A cysteine flanked by an isoleucine and a leucine is the most distinctive residue of this site, which lies mostly on loops of the target, a bacterial thiol:disulfide interchange protein DsbD N-terminal domain-containing protein.

Target: MDKPQPVTKAPDQPDATDSAQVVSVAARWHVNANPASFDYLIPTQLEFTGTNPLTIRYPAGKRFSAAFAREAISVYSGTVAIDADFADQQRPAQLRLRVQACSDEICLPPATLPVPLH

Starting design, a helical minibinder: NEAIERLERIIDAFEEMLAGVEADDPDAYFRSQVHFIIGIIEHLIRKLRPEDKAKARELVRRLRRVIENYPGNPRLKEELRKLLEETEKELAQ

Co-folded model of the target and the binder:
């Protein structure tokens, strides 16, 4: 594997809520939104163990149409935030982020990134 | 010709990734990437120059071999064969 993962979990910021998970996507890359536009696409998804959230809010994706692609798809690029609400004082045991990063030339295998809890 | 070169690079990268990568869900990755490549080919067919047709057919044949050699779910392979056959027919015209 010669290509590093172009998606990172941004460091928690002091002004971020415990429910907000900030995802940074490197320039020229994108990930599928949640929900994904087609069933063969792997959506961006928060995964929880221990305690499940009451709600998860994924932002709206932006339409992306590569110059050589047949159909537009809903994607995240740059920086986006995914919010999850938990019952009072509950927190998950683990939090992970599943993504598949694609550029104009390649999609990487899907990756599951650990998300630090604070 | 830029379009053909881009398609070749995309297929090269896919083959390299398959040789070097152990994916968590290899069927899902394979399905998503083959759909991605076929979408690119379908877009390209509509504006191919005649001198580029032979190279395009060669690249589609490479993708077909990738699908045939894939060791995963046979129902997925059949799905992808059918999808590629539609593209092959368009390119043969």
């Amino acid at each position: 594997m010669d290509k590093p993962q172009p998606v990172t979990k941004a460091p928690d910021q002091p002004d971020a809520t415990d429910s907000a998970q900030v995802v940074s996507v490197a320039a020229r890359w994108h990930v599928n939104a949640n929900p994904a536009s087609f069933d063969y696409l792997i959506p961006t998804q928060l995964e929880f163990t221990g305690t499940n959230p009451l709600t998860i809010r994924y932002p709206a994706g932006k339409r992306f149409s590569a110059a050589f692609a047949r159909e537009a798809i809903s994607v995240y690029s740059g920086t986006v935030a995914i919010d999850a609400d938990f019952a009072d004082q509950q927190r998950p045991a683990q939090l992970r982020l599943r993504v598949q990063a694609c550029s104009d030339e390649i999609c990487l295998p899907p990756a599951t990134l650990p998300v630090p809890l604070h | 010709n830029e379009a053909i070169e881009r398609l070749e690079r995309i297929i090269d990268a896919f083959e390299e990734m398959l040789a070097g990568v152990e994916a968590d869900d290899p069927d899902a990755y394979f399905r998503s990437q083959v759909h991605f490549i076929i979408g690119i080919i379908e877009h390209l067919i509509r504006k191919l120059r005649p001198e580029d047709k032979a190279k395009a057919r060669e690249l589609v044949r490479r993708l077909r071999r990738v699908i045939e050699n894939y060791p995963g779910n046979p129902r997925l392979k059949e799905e992808l064969r059918k999808l590629l056959e539609e593209t092959e027919k368009e390119l043969a015209q």

Every structure and outcome here is a computer prediction, untested by experiment. Substitutions are made in the binder's working design, the best version so far, and the residues they contact belong to the target.

## Variant 1

Problem: His35 rests against target Tyr40, and Glu42 forms a salt bridge with target Arg70. What do His35Lys and Glu42Asp do?

Solution: Predicted affinity decreases. Lys35 still meets Tyr40, but Asp42 loses the bridge, probably because it is shorter. The starting design stays.

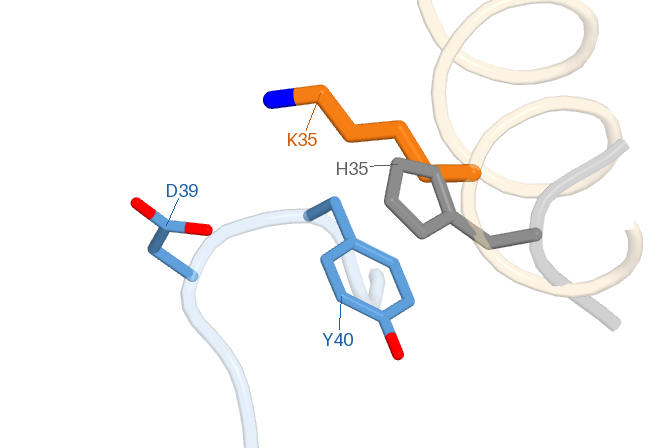
His35Lys beside Asp39 and Tyr40, with the old side chain gray, the new one orange and target residues blue. In every panel, a dashed line is a polar contact in that particular model; the discussion ignores those that don't recur across predictions.

## Variant 2

Problem: Loop residue Asp25 grazes target Arg98, and Phe36, in helix 2, grazes target Asp104. How do Asp25Gln and Phe36Ile fare?

Solution: The modelled interface improves greatly, and this becomes the working design. Gln25 lies against Arg98, Ile36 against Leu41 and Phe68, and binder Ser32 gains a hydrogen bond to the Tyr40 backbone. A compact, branched side chain may suit this hydrophobic patch, though neither substitution is tested alone.

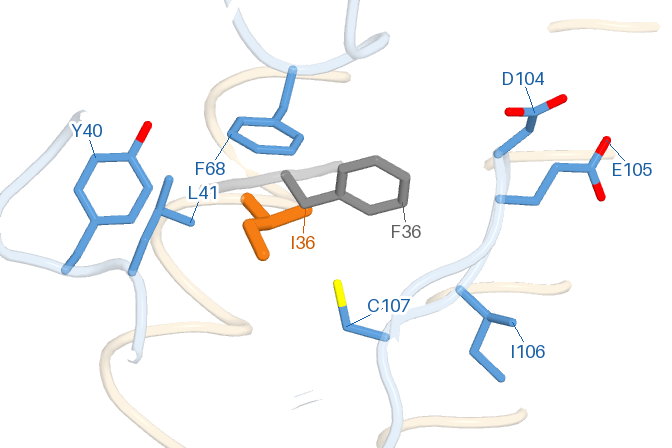
Phe36Ile among target Leu41, Phe68 and Asp104.

## Variant 3

Problem: Gly20 has no lasting contact, Tyr29 covers target Pro109 and Pro110, and Ser32 meets target Tyr40 and Ile42. What follows from Gly20Glu, Tyr29Thr and Ser32Thr?

Solution: The variant underperforms badly in silico. Thr29 still reaches the prolines, but Thr32 loses Ile42 and the binder shifts. Losing the broad aromatic ring is a plausible cause.

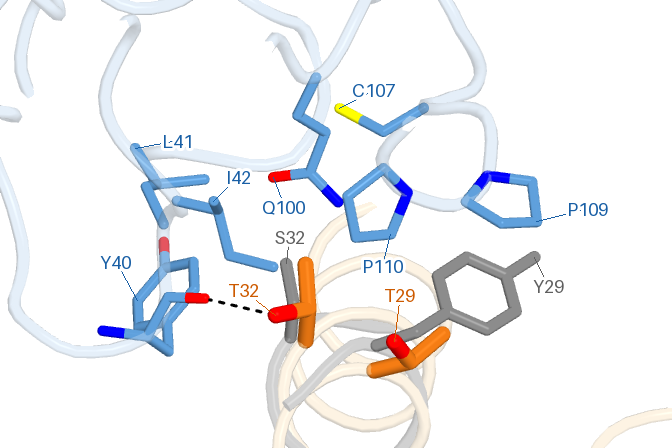
Tyr29Thr and Ser32Thr near target Tyr40, Ile42, Pro109 and Pro110.

## Variant 4

Problem: Ala13 brushes target Ile106, Arg31 pairs with target Asp39, and Ile36 meets Leu41 and Phe68. What about Ala13Arg, Arg31Trp and Ile36Tyr?

Solution: The set is predicted to be severely damaging. The binder cannot be placed reliably, so crowding and a lost salt bridge remain guesses.

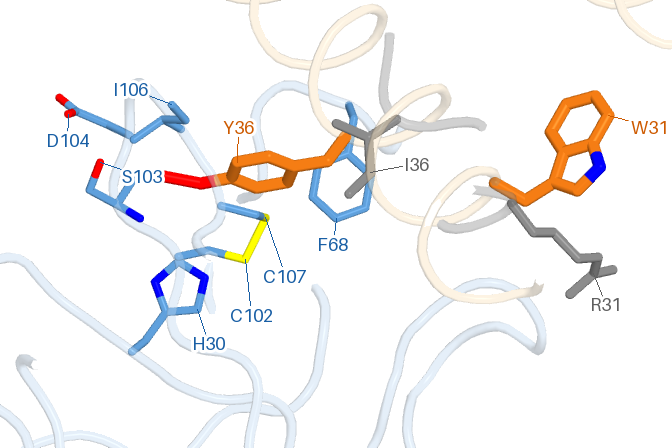
Ile36Tyr and Arg31Trp, with target Phe68, Asp104, Ile106 and Cys107.

## Variant 5

Problem: Arg9 holds no target partner, while Ile40 lies against target Ala67 and Phe68. Do Arg9His and Ile40Asn matter?

Solution: They are predicted to be tolerated, but are not kept. His9 skims Glu105, and Asn40 stays against Phe68 and hydrogen-bonds to its backbone, perhaps offsetting lost hydrophobic contact.

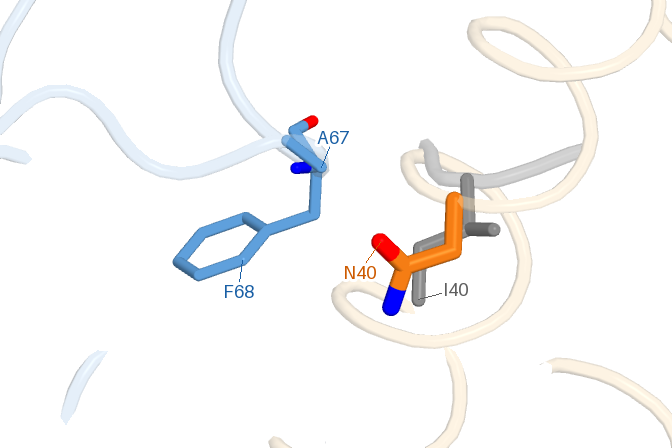
Ile40Asn beside target Ala67 and Phe68.

## Variant 6

Problem: Gly39 sits just within reach of target Ala67 and Phe68, and Arg46 is near the like-charged target Arg70. What do Gly39Trp and Arg46Gln bring?

Solution: Predicted affinity decreases sharply. Gln46 has no partner, and Trp39 reaches Phe38, Tyr40 and Ala69, but binder Ile36 loses Leu41 and binder Ile40 loses Ala67. The large ring may wedge helix 2 away.

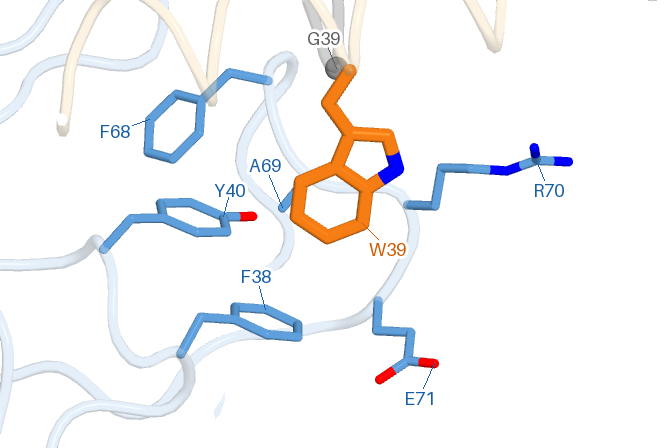
Gly39Trp among target Phe38, Tyr40, Phe68 and Ala69.

## Variant 7

Problem: Met17, in helix 1, touches target Ile106 and Pro109, and Ser32 meets Tyr40 and Ile42. How do Met17Ile and Ser32Thr compare?

Solution: Predicted affinity is essentially unchanged, and the working design stands. Ile17 keeps the same partners, and Thr32 loses Ile42 but retains the Tyr40 backbone bond, as expected of another small hydroxyl residue.

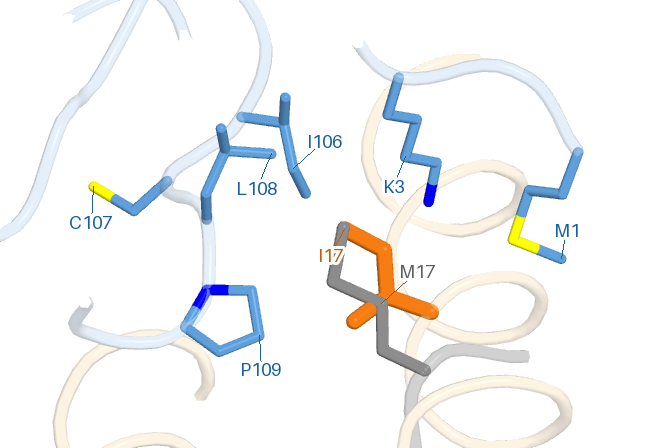
Met17Ile beside target Ile106 and Pro109.

## Variant 8

Problem: Arg6 leans on target Glu105, and Asp24 hydrogen-bonds to target Thr112. What happens with Arg6Glu and Asp24Gly?

Solution: The variant performs about equally in silico and is not adopted. Both contacts vanish, suggesting that they contribute little, or that binder Ile36's added contacts with Tyr40 and Cys107 compensate.

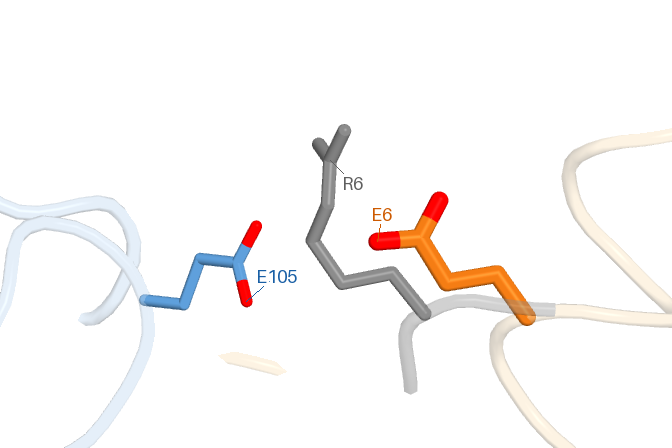
Arg6Glu near target Glu105.

## Variant 9

Problem: Val21 and helix 3's Val60 lack regular target contacts, while Ile36 meets Leu41 and Phe68. What is the effect of Val21Ile, Ile36Met and Val60Ile?

Solution: The modelled interface deteriorates. Ile21 reaches Pro109 and Ile60 stays uninvolved, but Met36 trades Phe68 for Cys107, and binder Ser32 loses Tyr40 and Ile42. Flexible methionine may seat the helix less well.

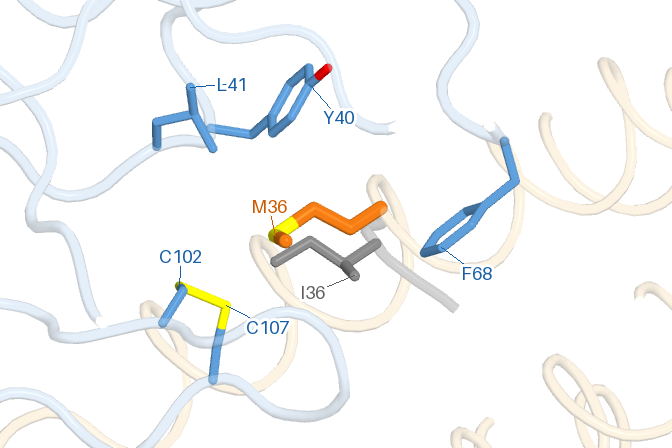
Ile36Met among target Leu41, Phe68 and Cys107.

## Variant 10

Problem: Arg31 bridges to target Asp39 and lies along Tyr40, while Arg46 neighbours Arg70. How do Arg31Glu and Arg46Leu fare?

Solution: The pair is predicted to impair binding. Leu46 finds no partner, and Glu31 only grazes Tyr40. Replacing a salt bridge with an acid near Asp39 probably outweighs any relief of repulsion at Arg70.

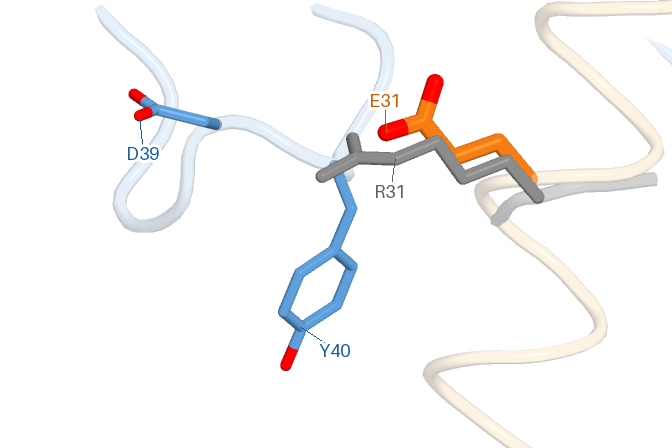
Arg31Glu beside target Asp39 and Tyr40.

## Variant 11

Problem: Arg6 touches target Glu105, Ile10 brushes it, and Arg31 pairs with Asp39. What do Arg6Ala, Ile10Val and Arg31Glu do?

Solution: Predicted affinity decreases steeply. Ala6 loses Glu105, Val10 still brushes it, and Glu31 again gives up Asp39. Since variant 8 tolerates losing Arg6, the charge reversal is the likelier cause, though the contacts leave the larger drop unexplained.

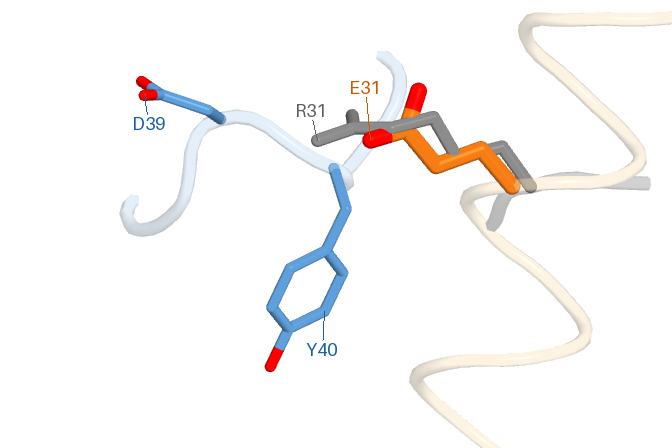
Arg31Glu with target Asp39 and Tyr40.

## Variant 12

Problem: Gly39 skims target Ala67 and Phe68, and Ile40 rests on both. What comes of Gly39Val and Ile40Met?

Solution: This variant underperforms in silico. Val39 contacts Phe68, Ala69 and Arg70, while Met40 keeps only Phe68. Together with variant 6, this suggests that position 39 has little spare room.

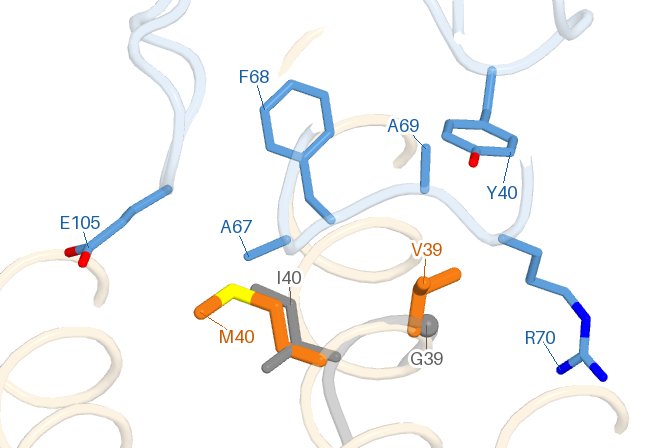
Gly39Val and Ile40Met along target Ala67, Phe68, Ala69 and Arg70.

## Variant 13

Problem: Val21 has no settled partner, and Gln33 lightly touches target Gln100 and Cys107. What do Val21His and Gln33Phe change?

Solution: The modelled interface deteriorates. His21 remains unpaired, and Phe33 merely brushes Ile106. The ring may sacrifice hydrogen-bonding ability for little burial, but the contacts give no clear reason.

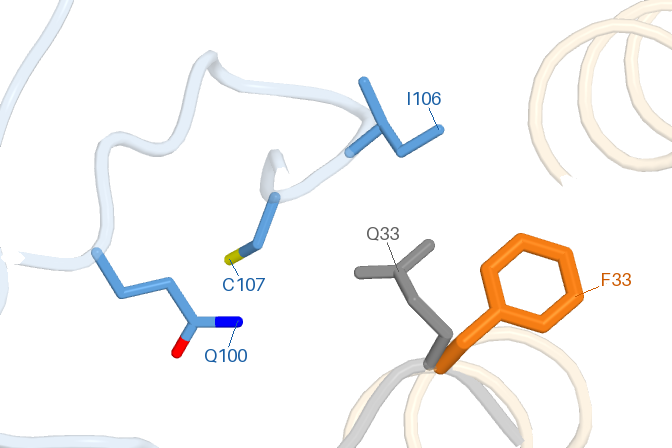
Gln33Phe near target Gln100, Ile106 and Cys107.

## Variant 14

Problem: Met17 touches target Ile106 and Pro109, Gly20 has no partner, and His43 grazes target Ala67. How do Met17Ile, Gly20Glu and His43Asn fare?

Solution: They are predicted to be advantageous and give the new working design. Ile17 keeps its partners, Glu20 has none, and Asn43 hydrogen-bonds to the Ala67 backbone. Binder Ala13 and Val21 also settle against Ile106 and Pro109, respectively. The new bond may help, but the credit cannot be divided.

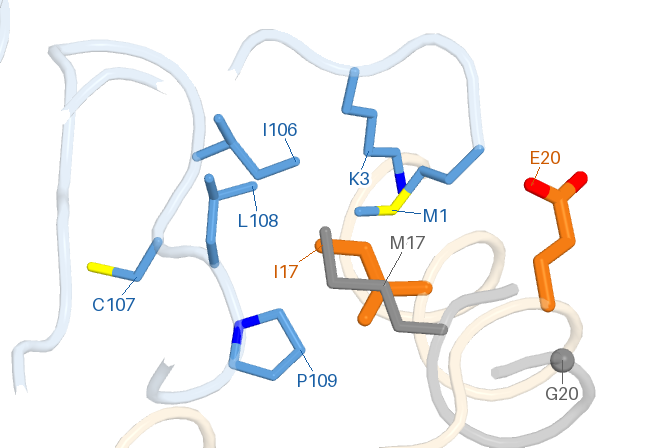
Met17Ile and Gly20Glu near target Ile106, Leu108 and Pro109.

## Variant 15

Problem: Tyr29 now hydrogen-bonds to the target's Cys107 backbone and covers Leu108, Pro109 and Pro110. Ser32 and Asn43 bond to the backbone at target Tyr40 and Ala67. What follows from Tyr29Arg, Ser32Asp and Asn43Gln?

Solution: The set is predicted to impair binding severely, and no trustworthy complex emerges. Charges placed against largely nonpolar surfaces may be responsible.

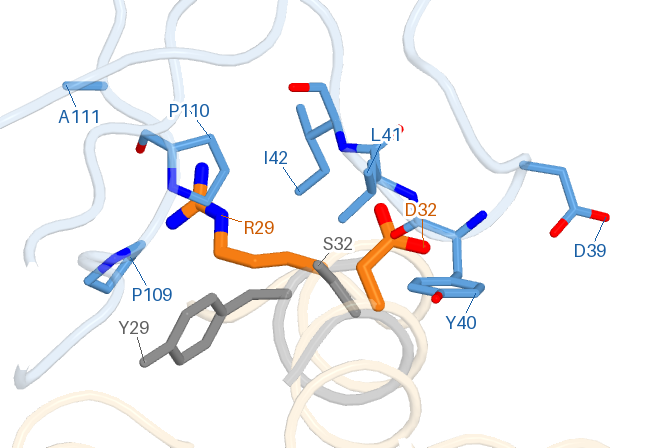
Tyr29Arg and Ser32Asp, overlaid on the working design's pose, near target Tyr40, Ile42, Pro109 and Pro110.

## Variant 16

Problem: Tyr29 spans target Cys107 to Pro110, Gln33 skims Gln100 and Cys107, and His35 rests against Tyr40. What about Tyr29Val, Gln33Asn and His35Lys?

Solution: Predicted affinity decreases greatly. Asn33 bonds to the Cys107 backbone and Lys35 keeps Tyr40, but Val29 retains only the prolines. Every variant lacking Tyr29 fares poorly, suggesting that its ring and hydroxyl are hard to replace.

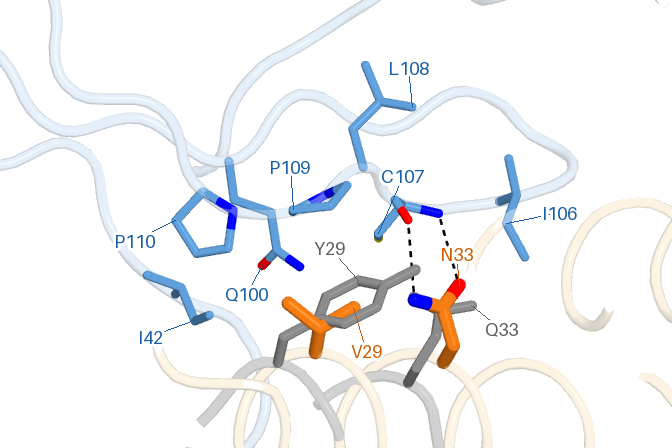
Tyr29Val and Gln33Asn beside target Cys107, Leu108, Pro109 and Pro110.

## Variant 17

Problem: Gln25 lies against target Arg98, and Ile36 against Leu41 and Phe68. What do Gln25Asp and Ile36His do?

Solution: The pair underperforms in silico. Asp25 forms a salt bridge with Arg98, but His36 trades Leu41 for Cys107, and binder Ser32 loses its backbone bond. A polar ring probably suits this patch less well than isoleucine.

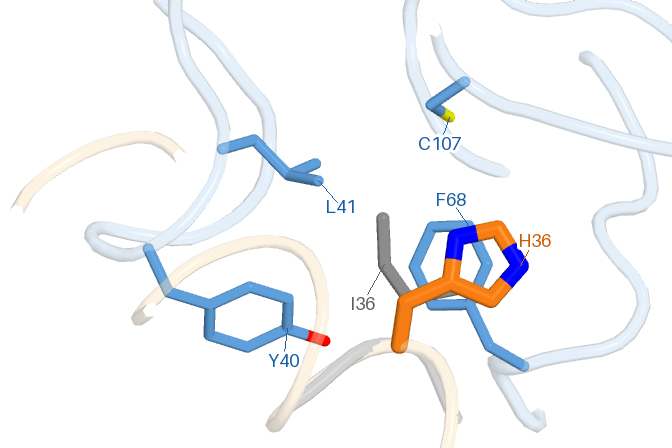
Ile36His among target Leu41, Phe68 and Cys107.

## Variant 18

Problem: Ser32 meets target Tyr40 and Ile42, Ile40 touches Ala67 and Phe68, and Asn43 bonds to Ala67. How do Ser32Thr, Ile40Arg and Asn43Gln compare?

Solution: They are predicted to be tolerated, but are not carried forward. Thr32 keeps its backbone bond, Arg40 retains both partners and bonds to the Asp104 backbone, and Gln43 exchanges the Ala67 bond for contact with Phe68. Gains and losses appear to cancel.

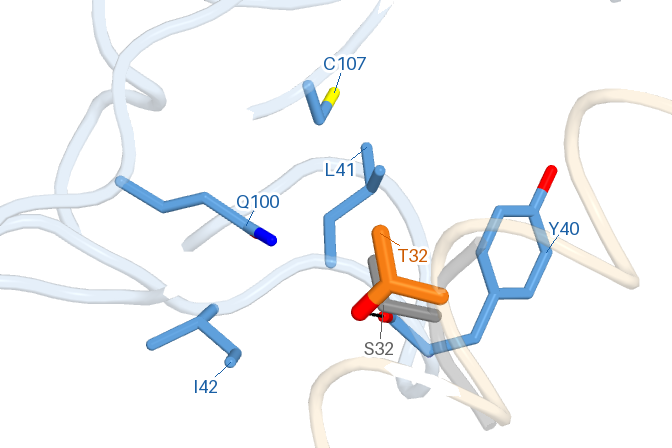
Ser32Thr near target Tyr40, Ile42 and Gln100.

## What the target wants

The best design overall is variant 14, which carries Met17Ile, Gly20Glu, Asp25Gln, Phe36Ile and His43Asn. It far outperforms the starting design in silico, with a confidently modelled interface.

Final design: NEAIERLERIIDAFEEILAEVEADQPDAYFRSQVHIIIGIIENLIRKLRPEDKAKARELVRRLRRVIENYPGNPRLKEELRKLLEETEKELAQ

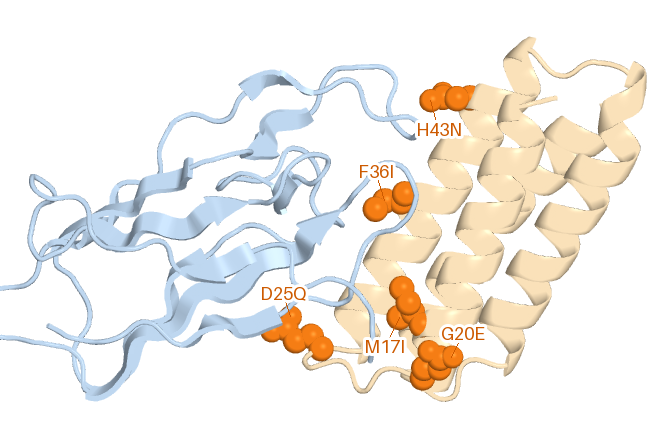
The whole final complex, with the target pale blue, the binder pale orange and side chains that differ from the start as orange spheres.

The predictions favor an interface carried by helix 2, although substitutions always come in groups, so individual roles are inferred. They favor tyrosine at binder position 29 over target Cys107 to Pro110, arginine at 31 facing Asp39, serine or threonine at 32 for the Tyr40 backbone, and isoleucine at 36 against Leu41 and Phe68. Position 39 appears best left as glycine.

In support, a hydrophobic residue at 17 covers target Ile106 and Pro109, His35 meets Tyr40, and Asn43 reaches the Ala67 backbone. Binder position 40 accepts polar side chains that find a backbone partner.

The predictions argue against replacing Tyr29, putting an acid at 31, using rings or methionine at 36, and adding bulk at 39, even when these create new contacts.